# Tuning a nanobody against a universal stress protein

The target is a universal stress protein from Burkholderiales.

Target sequence: MKILLAVDDSPFSKHMLAYLAAHAEWFNPANDYTVLHCITPLPNGLAPLLDAAQTRAREEAEAQAVFAPLRVFLERHQIKPSFVHEVGHPASAITGLAQRGGFDLVMVGSRGHGALGSLVLGSTATKVLALSKVPVLIIRHDERHASARV

Starting nanobody, numbered sequentially along the chain: QVQLQESGGGLVQPGGSLRLSCAASGFTFSDYTMNWVRQAPGEGREWVSSISSGGTYAVYADSVKGRFTIARDNVKNTLYLLMDSLKSDDTAVYYCARDGLHNRGDHGDDHSWGQGTQVTVSS

Every structure here is predicted, and every binding outcome is computed from those structures rather than measured.

## The CDR2 and CDR3 loops

Problem: The starting nanobody has no reliably modelled pose, so its CDR3 residue Leu101 has no assignable contacts. Explain what Leu101Arg does to binding.

Solution: It leaves predicted binding about unchanged. The added positive charge does not settle the binder on the target, and the starting design remains the parent sequence.

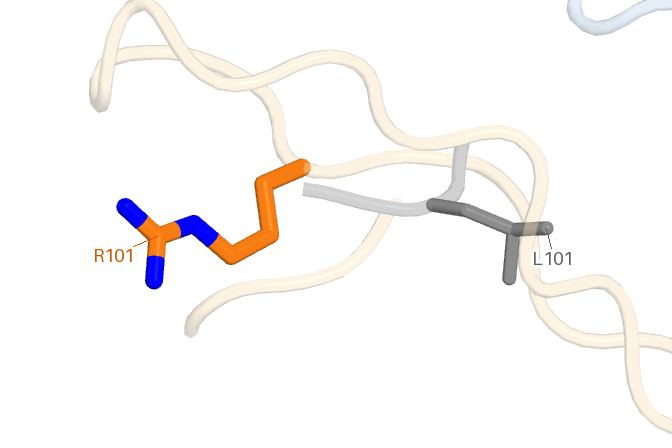
Leu101Arg is shown with the old side chain gray and the new one orange; target residues, blue in close-ups, are too distant to be drawn. Only one of the repeated predictions is pictured each time, with dashes for its possible hydrogen bonds; the text follows the consensus of the predictions, so the two can differ.

Problem: The binder's Asp99 and Asn103, also in CDR3, likewise have no defined partners. Does Asp99Trp + Asn103Arg improve recognition of the target?

Solution: No, predicted recognition worsens. With neither design placed reliably, contacts cannot explain the decline.

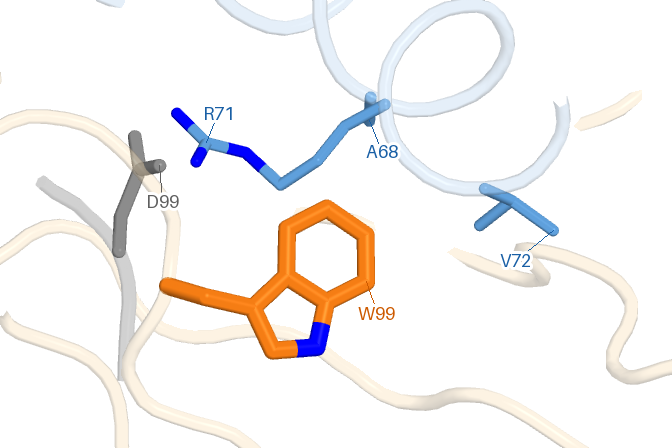
Asp99Trp is shown with target Ala68, Arg71 and Val72, the old binder overlaid on the new pose.

Problem: Ser53 lies in CDR2 of the same unplaced binder. Does Ser53Arg + Leu101Arg give better affinity than the parent sequence has?

Solution: Yes, predicted affinity is far better, and this variant becomes the parent sequence. A defined pose appears, in which binder Arg53 forms a salt bridge with target Asp9 and rests against target His113. Binder Arg101 only grazes target Thr40. Since Leu101Arg alone changes little, Arg53 makes the difference here, probably by anchoring CDR2 to an acidic target loop.

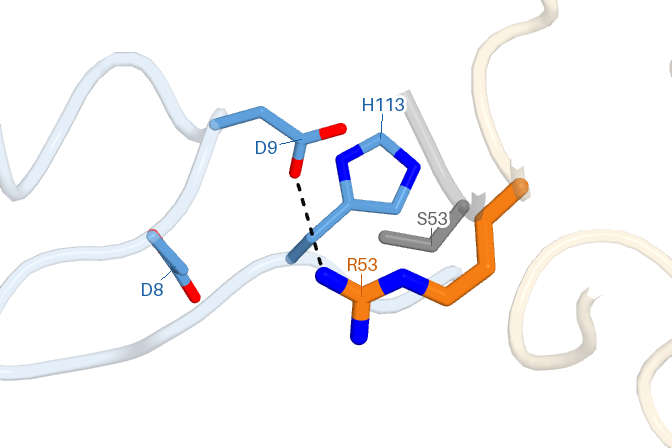
Ser53Arg is shown with target Asp8, Asp9 and His113.

Problem: Binder Arg53 engages target Asp9 and His113, while binder Asp99 lies against target Pro43 and pairs with target Arg58. If we introduce Arg53Ser + Asp99Trp, should we expect improvement?

Solution: No, expect a large decline. The pose becomes uncertain again. Each substitution removes one partner of a salt bridge, a plausible cause, but this variant cannot apportion the blame.

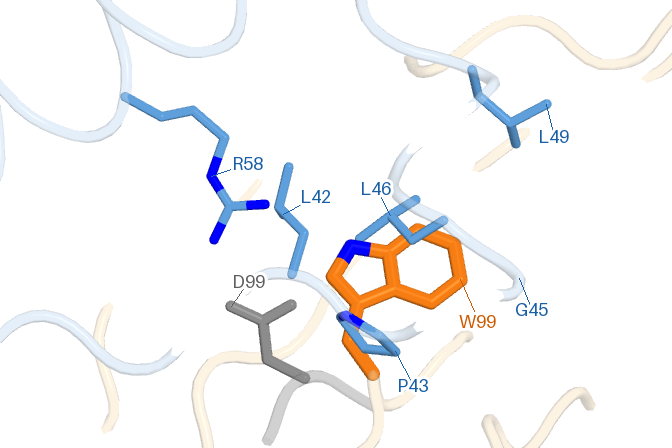
Asp99Trp is overlaid on the earlier pose, near target Leu42, Pro43, Leu46 and Arg58.

Problem: Unlike Arg53, with its hold on target Asp9 and His113, binder Asn103 has no consistent partner. Explain what Arg53His + Asn103Tyr does to binding.

Solution: It impairs predicted binding. His53 makes a hydrogen bond to Asp9 in place of the salt bridge, and Tyr103 just brushes target Arg111. The pose shifts, and binder framework residue Trp47 loses contact with target Arg58. The shorter, mostly neutral histidine may be a poor substitute for arginine, although the tyrosine could also contribute.

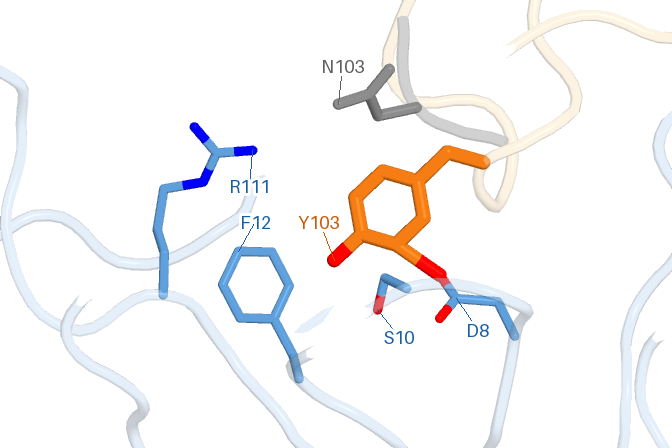
Asn103Tyr is shown with target Asp8, Ser10, Phe12 and Arg111, the old binder overlaid on the new pose.

## Around target Pro43 and Arg58

Problem: In CDR3, Asp99 contacts target Pro43 and Arg58, while Asp109 skims target Pro43 and Asn44. Does Asp99Trp + Asp109Glu confer improved recognition?

Solution: No, modelled recognition is much worse, with no dependable pose. Glutamate preserves the charge at position 109, so tryptophan is the likelier culprit, though the pair does not prove it.

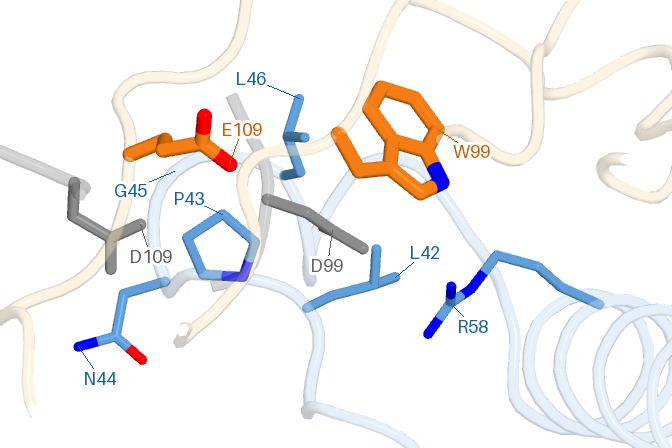
Asp99Trp + Asp109Glu is shown with target Leu42 through Leu46 and Arg58.

Problem: Ser50 in CDR2 sits against target Arg58. Does Ser50Glu give better affinity than the parent sequence has?

Solution: No, predicted affinity is far poorer, and the binder loses its defined placement. An acid beside an arginine looks attractive, but this particular parent may not accommodate the longer, charged side chain. No reliable contacts are available to confirm that.

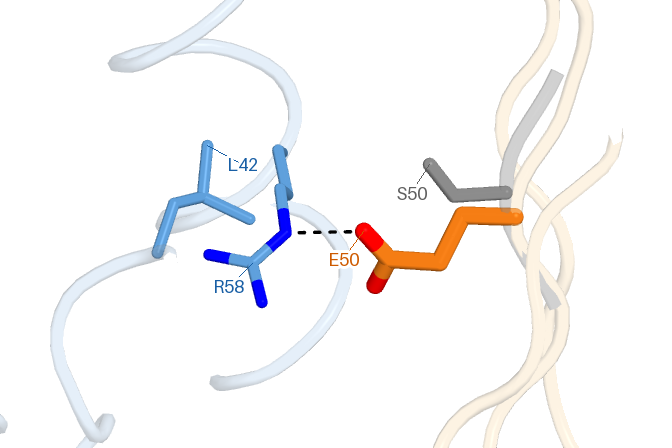
Ser50Glu is shown with target Leu42 and Arg58.

Problem: Binder Asp99 still touches target Pro43 and balances the charge of target Arg58. If we introduce Asp99Trp alone, should the binder improve?

Solution: No, expect a steep decline. This substitution is enough by itself to unsettle the pose. Tryptophan cannot form the salt bridge, and its bulky ring probably fits badly where a small acid sits.

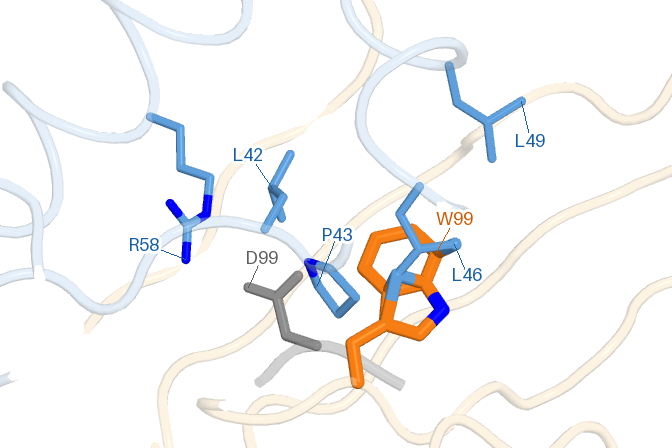
Asp99Trp is shown with target Leu42, Pro43, Leu46, Leu49 and Arg58.

## The target's loops and flanking helices

Problem: Arg104 in CDR3 makes only glancing contact with target His89 and Lys127. Explain what Arg104Glu does to binding.

Solution: It enhances predicted binding and joins the parent sequence. Glu104 lightly touches target Ser123, Thr124 and Lys127. These contacts are slight, so the gain may be electrostatic: reversing the charge replaces repulsion from Lys127 with attraction.

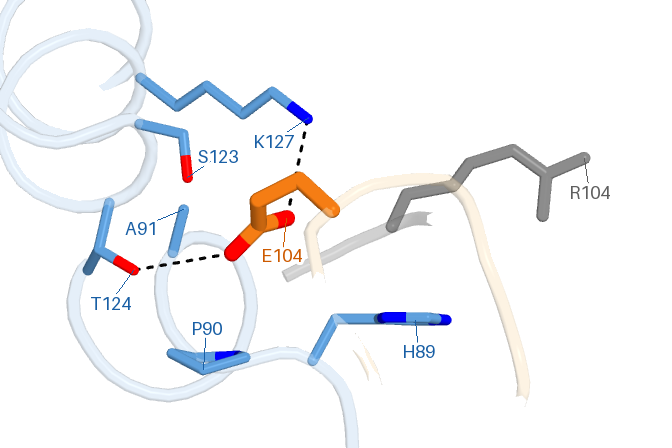
Arg104Glu is shown with target His89, Ser123, Thr124 and Lys127.

Problem: In CDR2, Ser50 meets target Arg58, while Tyr57 lies along target helix residues Ala61, Glu62 and Ala65 and hydrogen-bonds to Glu62. Does Ser50Glu + Tyr57Asn improve recognition?

Solution: No, predicted recognition worsens sharply, and no trustworthy pose remains. Losing the aromatic ring could matter, but Ser50Glu alone has a similar effect in the previous parent, so the cause is unresolved.

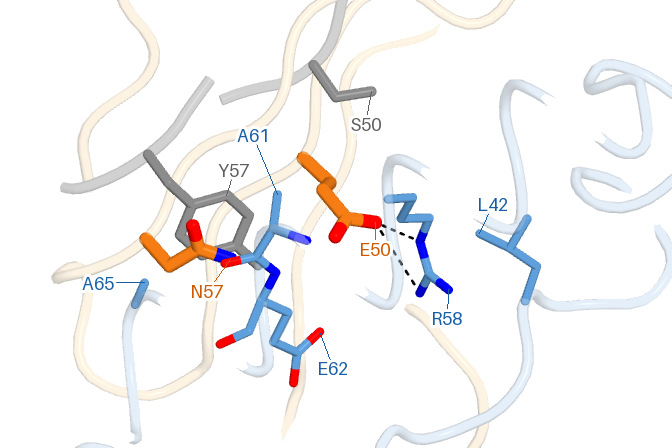
Ser50Glu + Tyr57Asn is shown with target Leu42, Arg58, Ala61, Glu62 and Ala65.

Problem: Binder Arg53 has a salt bridge with target Asp9 in the current parent. Does Arg53Gly give better affinity?

Solution: No, computed affinity is poorer. Gly53 makes no lasting contact, and binder Ser50 trades its packing against target Arg58 for a hydrogen bond. The missing charge pair is the likely cost, perhaps compounded by glycine's flexibility.

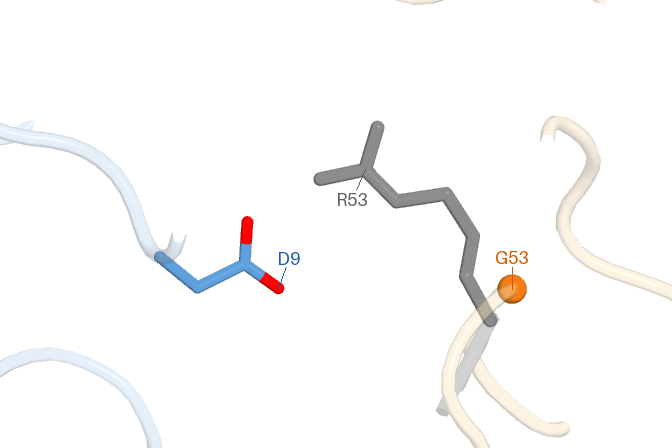
Arg53Gly is shown with target Asp9.

Problem: His111 in CDR3 has no stable contact with the target. If we introduce His111Val, should we expect improvement?

Solution: Yes, improvement is expected, and the substitution is carried forward. Val111 nestles against target Pro43, Gly45 and Leu46, where a compact hydrophobic side chain plausibly suits the nonpolar loop. Contacts also grow elsewhere: binder Ser50 hydrogen-bonds to target Arg58, binder Arg101 settles against target Thr40, and binder Glu104 hydrogen-bonds to the backbone of target Ser123.

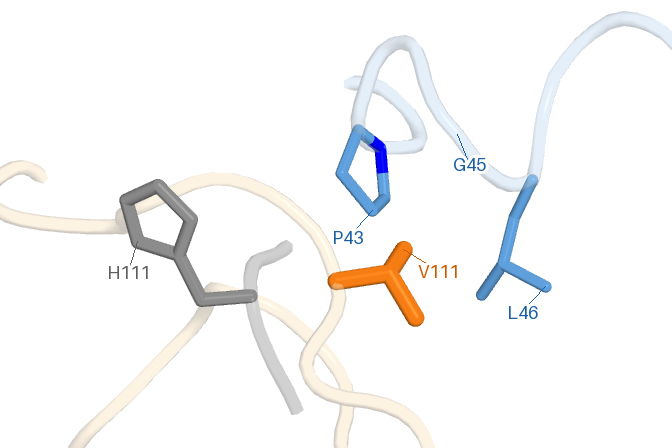
His111Val is shown with target Pro43, Gly45 and Leu46, the old binder overlaid on the new pose.

Problem: With Glu104 and Val111 in the parent sequence, binder Ser50 both touches target Arg58 and hydrogen-bonds to it. Explain what Ser50Glu does to binding.

Solution: It enhances predicted binding, and the variant becomes the parent sequence. Glu50 lies against Arg58 and forms a salt bridge with it. Among the binder's other residues, Asp99 gives up its salt bridge to Arg58, Asn35 loses a hydrogen bond to it, and Tyr57 gains one. Asp99 now meets target Leu46, and Glu104 meets target Gly112.

The same substitution is strongly unfavorable in an earlier parent. Perhaps the revised CDR3 holds the binder firmly enough for Arg58 to change partners. A substitution's value can depend on the sequence around it.

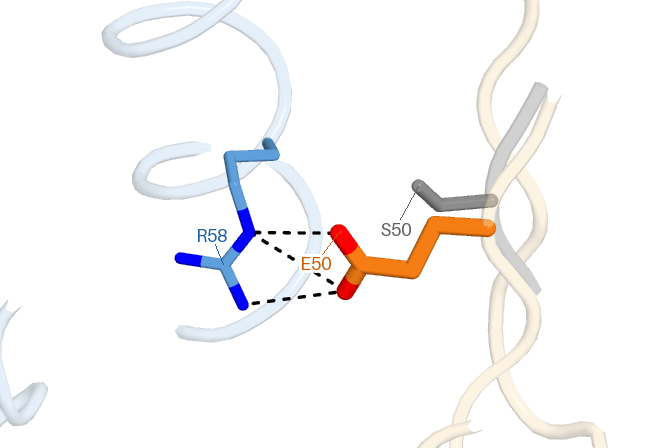
Ser50Glu is shown with target Arg58.

## Contacts across the three CDRs

Problem: Asp31 in CDR1 hydrogen-bonds to target His113. Does Asp31Ile confer improved recognition?

Solution: No, predicted recognition is essentially unaffected, and Asp31 stays. Ile31 has no persistent partner, so the hydrogen bond appears dispensable, possibly because other binder residues also engage His113.

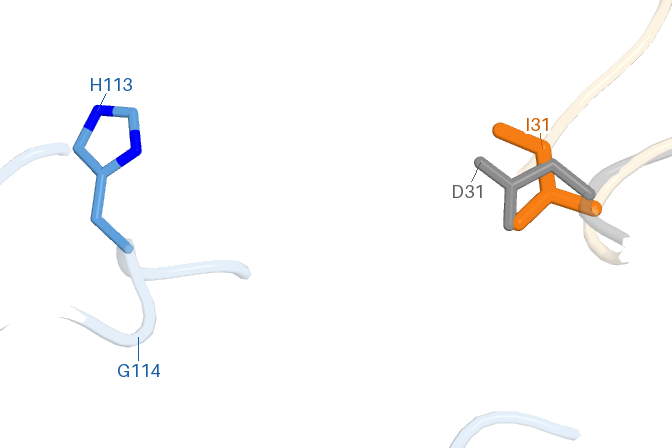
Asp31Ile is shown with target His113 and Gly114.

Problem: Binder Tyr57 hydrogen-bonds to target Arg58 and covers target Ala61, Glu62 and Ala65. Does Tyr57Asn give better affinity than the parent sequence has?

Solution: No, predicted affinity is far poorer. Asn57 reaches only Ala65. Binder Asn35 and Val59 lose their packing against target Leu46 and Arg58, respectively, although binder Asp99 regains its salt bridge to Arg58. A small amide apparently cannot replace a broad ring lying across the helix.

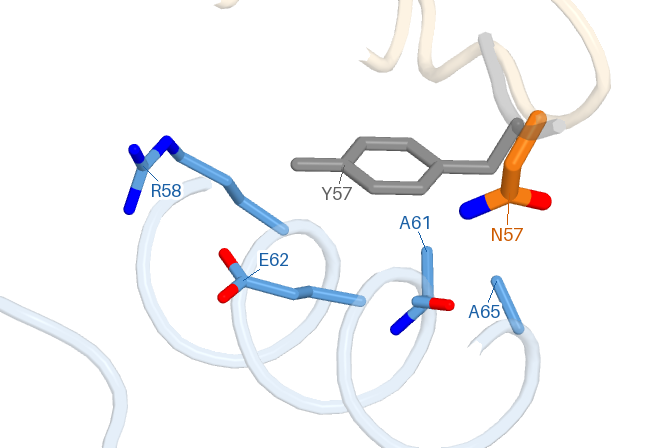
Tyr57Asn is shown with target Arg58, Ala61, Glu62 and Ala65.

Problem: Binder Arg53 pairs with target Asp9 and leans on target His113. If we introduce Arg53Ser into this parent, should we expect improvement?

Solution: No, expect a large decline. Ser53 hydrogen-bonds to His113 but loses Asp9. Binder Arg101 gains a salt bridge with target Glu62, yet binder Tyr57 loses its hydrogen bond to target Arg58 and its contact with Ala61, and binder Glu104 no longer presses against target Gly112. The long arginine seems to help keep distant contacts aligned.

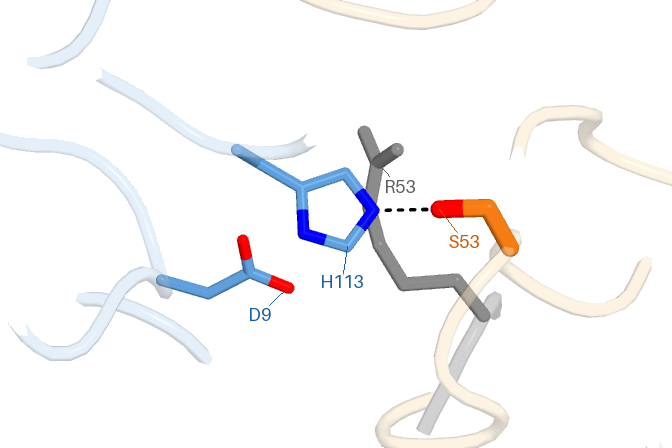
Arg53Ser is shown with target Asp9 and His113.

Problem: Asp109 in CDR3 lightly brushes target Pro43 and Asn44. Explain what Asp109Val does to binding.

Solution: It leaves modelled binding about unchanged and is not kept. Val109 only grazes Pro43, while binder Asp110 gains a hydrogen bond to the backbone of target Gly45. Position 109 is probably too peripheral to matter much.

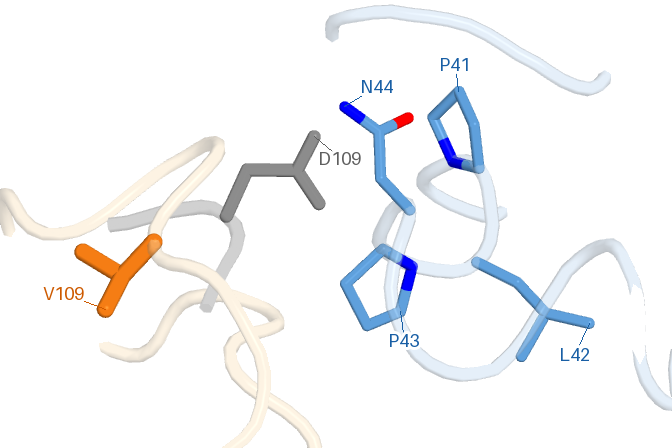
Asp109Val is shown with target Pro41, Leu42, Pro43 and Asn44.

## The whole interface

The best design carries Ser50Glu + Ser53Arg + Leu101Arg + Arg104Glu + His111Val. It is predicted to bind far better than the starting nanobody, with a confidently modelled interface.

Final sequence: QVQLQESGGGLVQPGGSLRLSCAASGFTFSDYTMNWVRQAPGEGREWVSEISRGGTYAVYADSVKGRFTIARDNVKNTLYLLMDSLKSDDTAVYYCARDGRHNEGDHGDDVSWGQGTQVTVSS

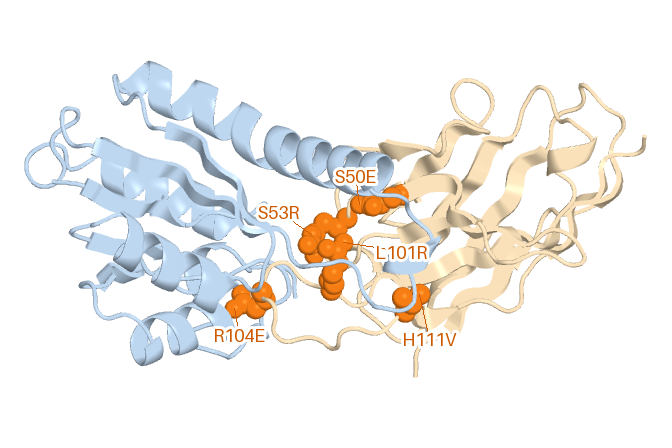
The final complex is shown with the target pale blue, the binder pale orange and the side chains that differ from the start as orange spheres.

In CDR2, the predictions favor a long, positive arginine at position 53 for target Asp9 and an aromatic tyrosine at 57 across the target helix. Glutamate at 50 suits target Arg58, but its benefit appears only in a parent already carrying Glu104 and Val111.

In CDR3, they favor a small acid at 99 and a compact hydrophobic residue at 111, both beside target Pro43 and Leu46. They also favor glutamate at 104, which in the final model hydrogen-bonds to the target backbone at Gly112, Ser123 and Thr124. Binder Arg101 contacts target Thr40, Leu42 and Pro43, but lies near the like-charged Arg58 and shows no benefit alone. The binder's framework residues Val37, Arg45 and Trp47 all meet target Leu49 and remain untested.

The predictions argue against shortening binder Arg53, removing the ring at 57 or placing tryptophan at 99, and they show little gain from the hydrophobic substitutions tried at 31 and 109.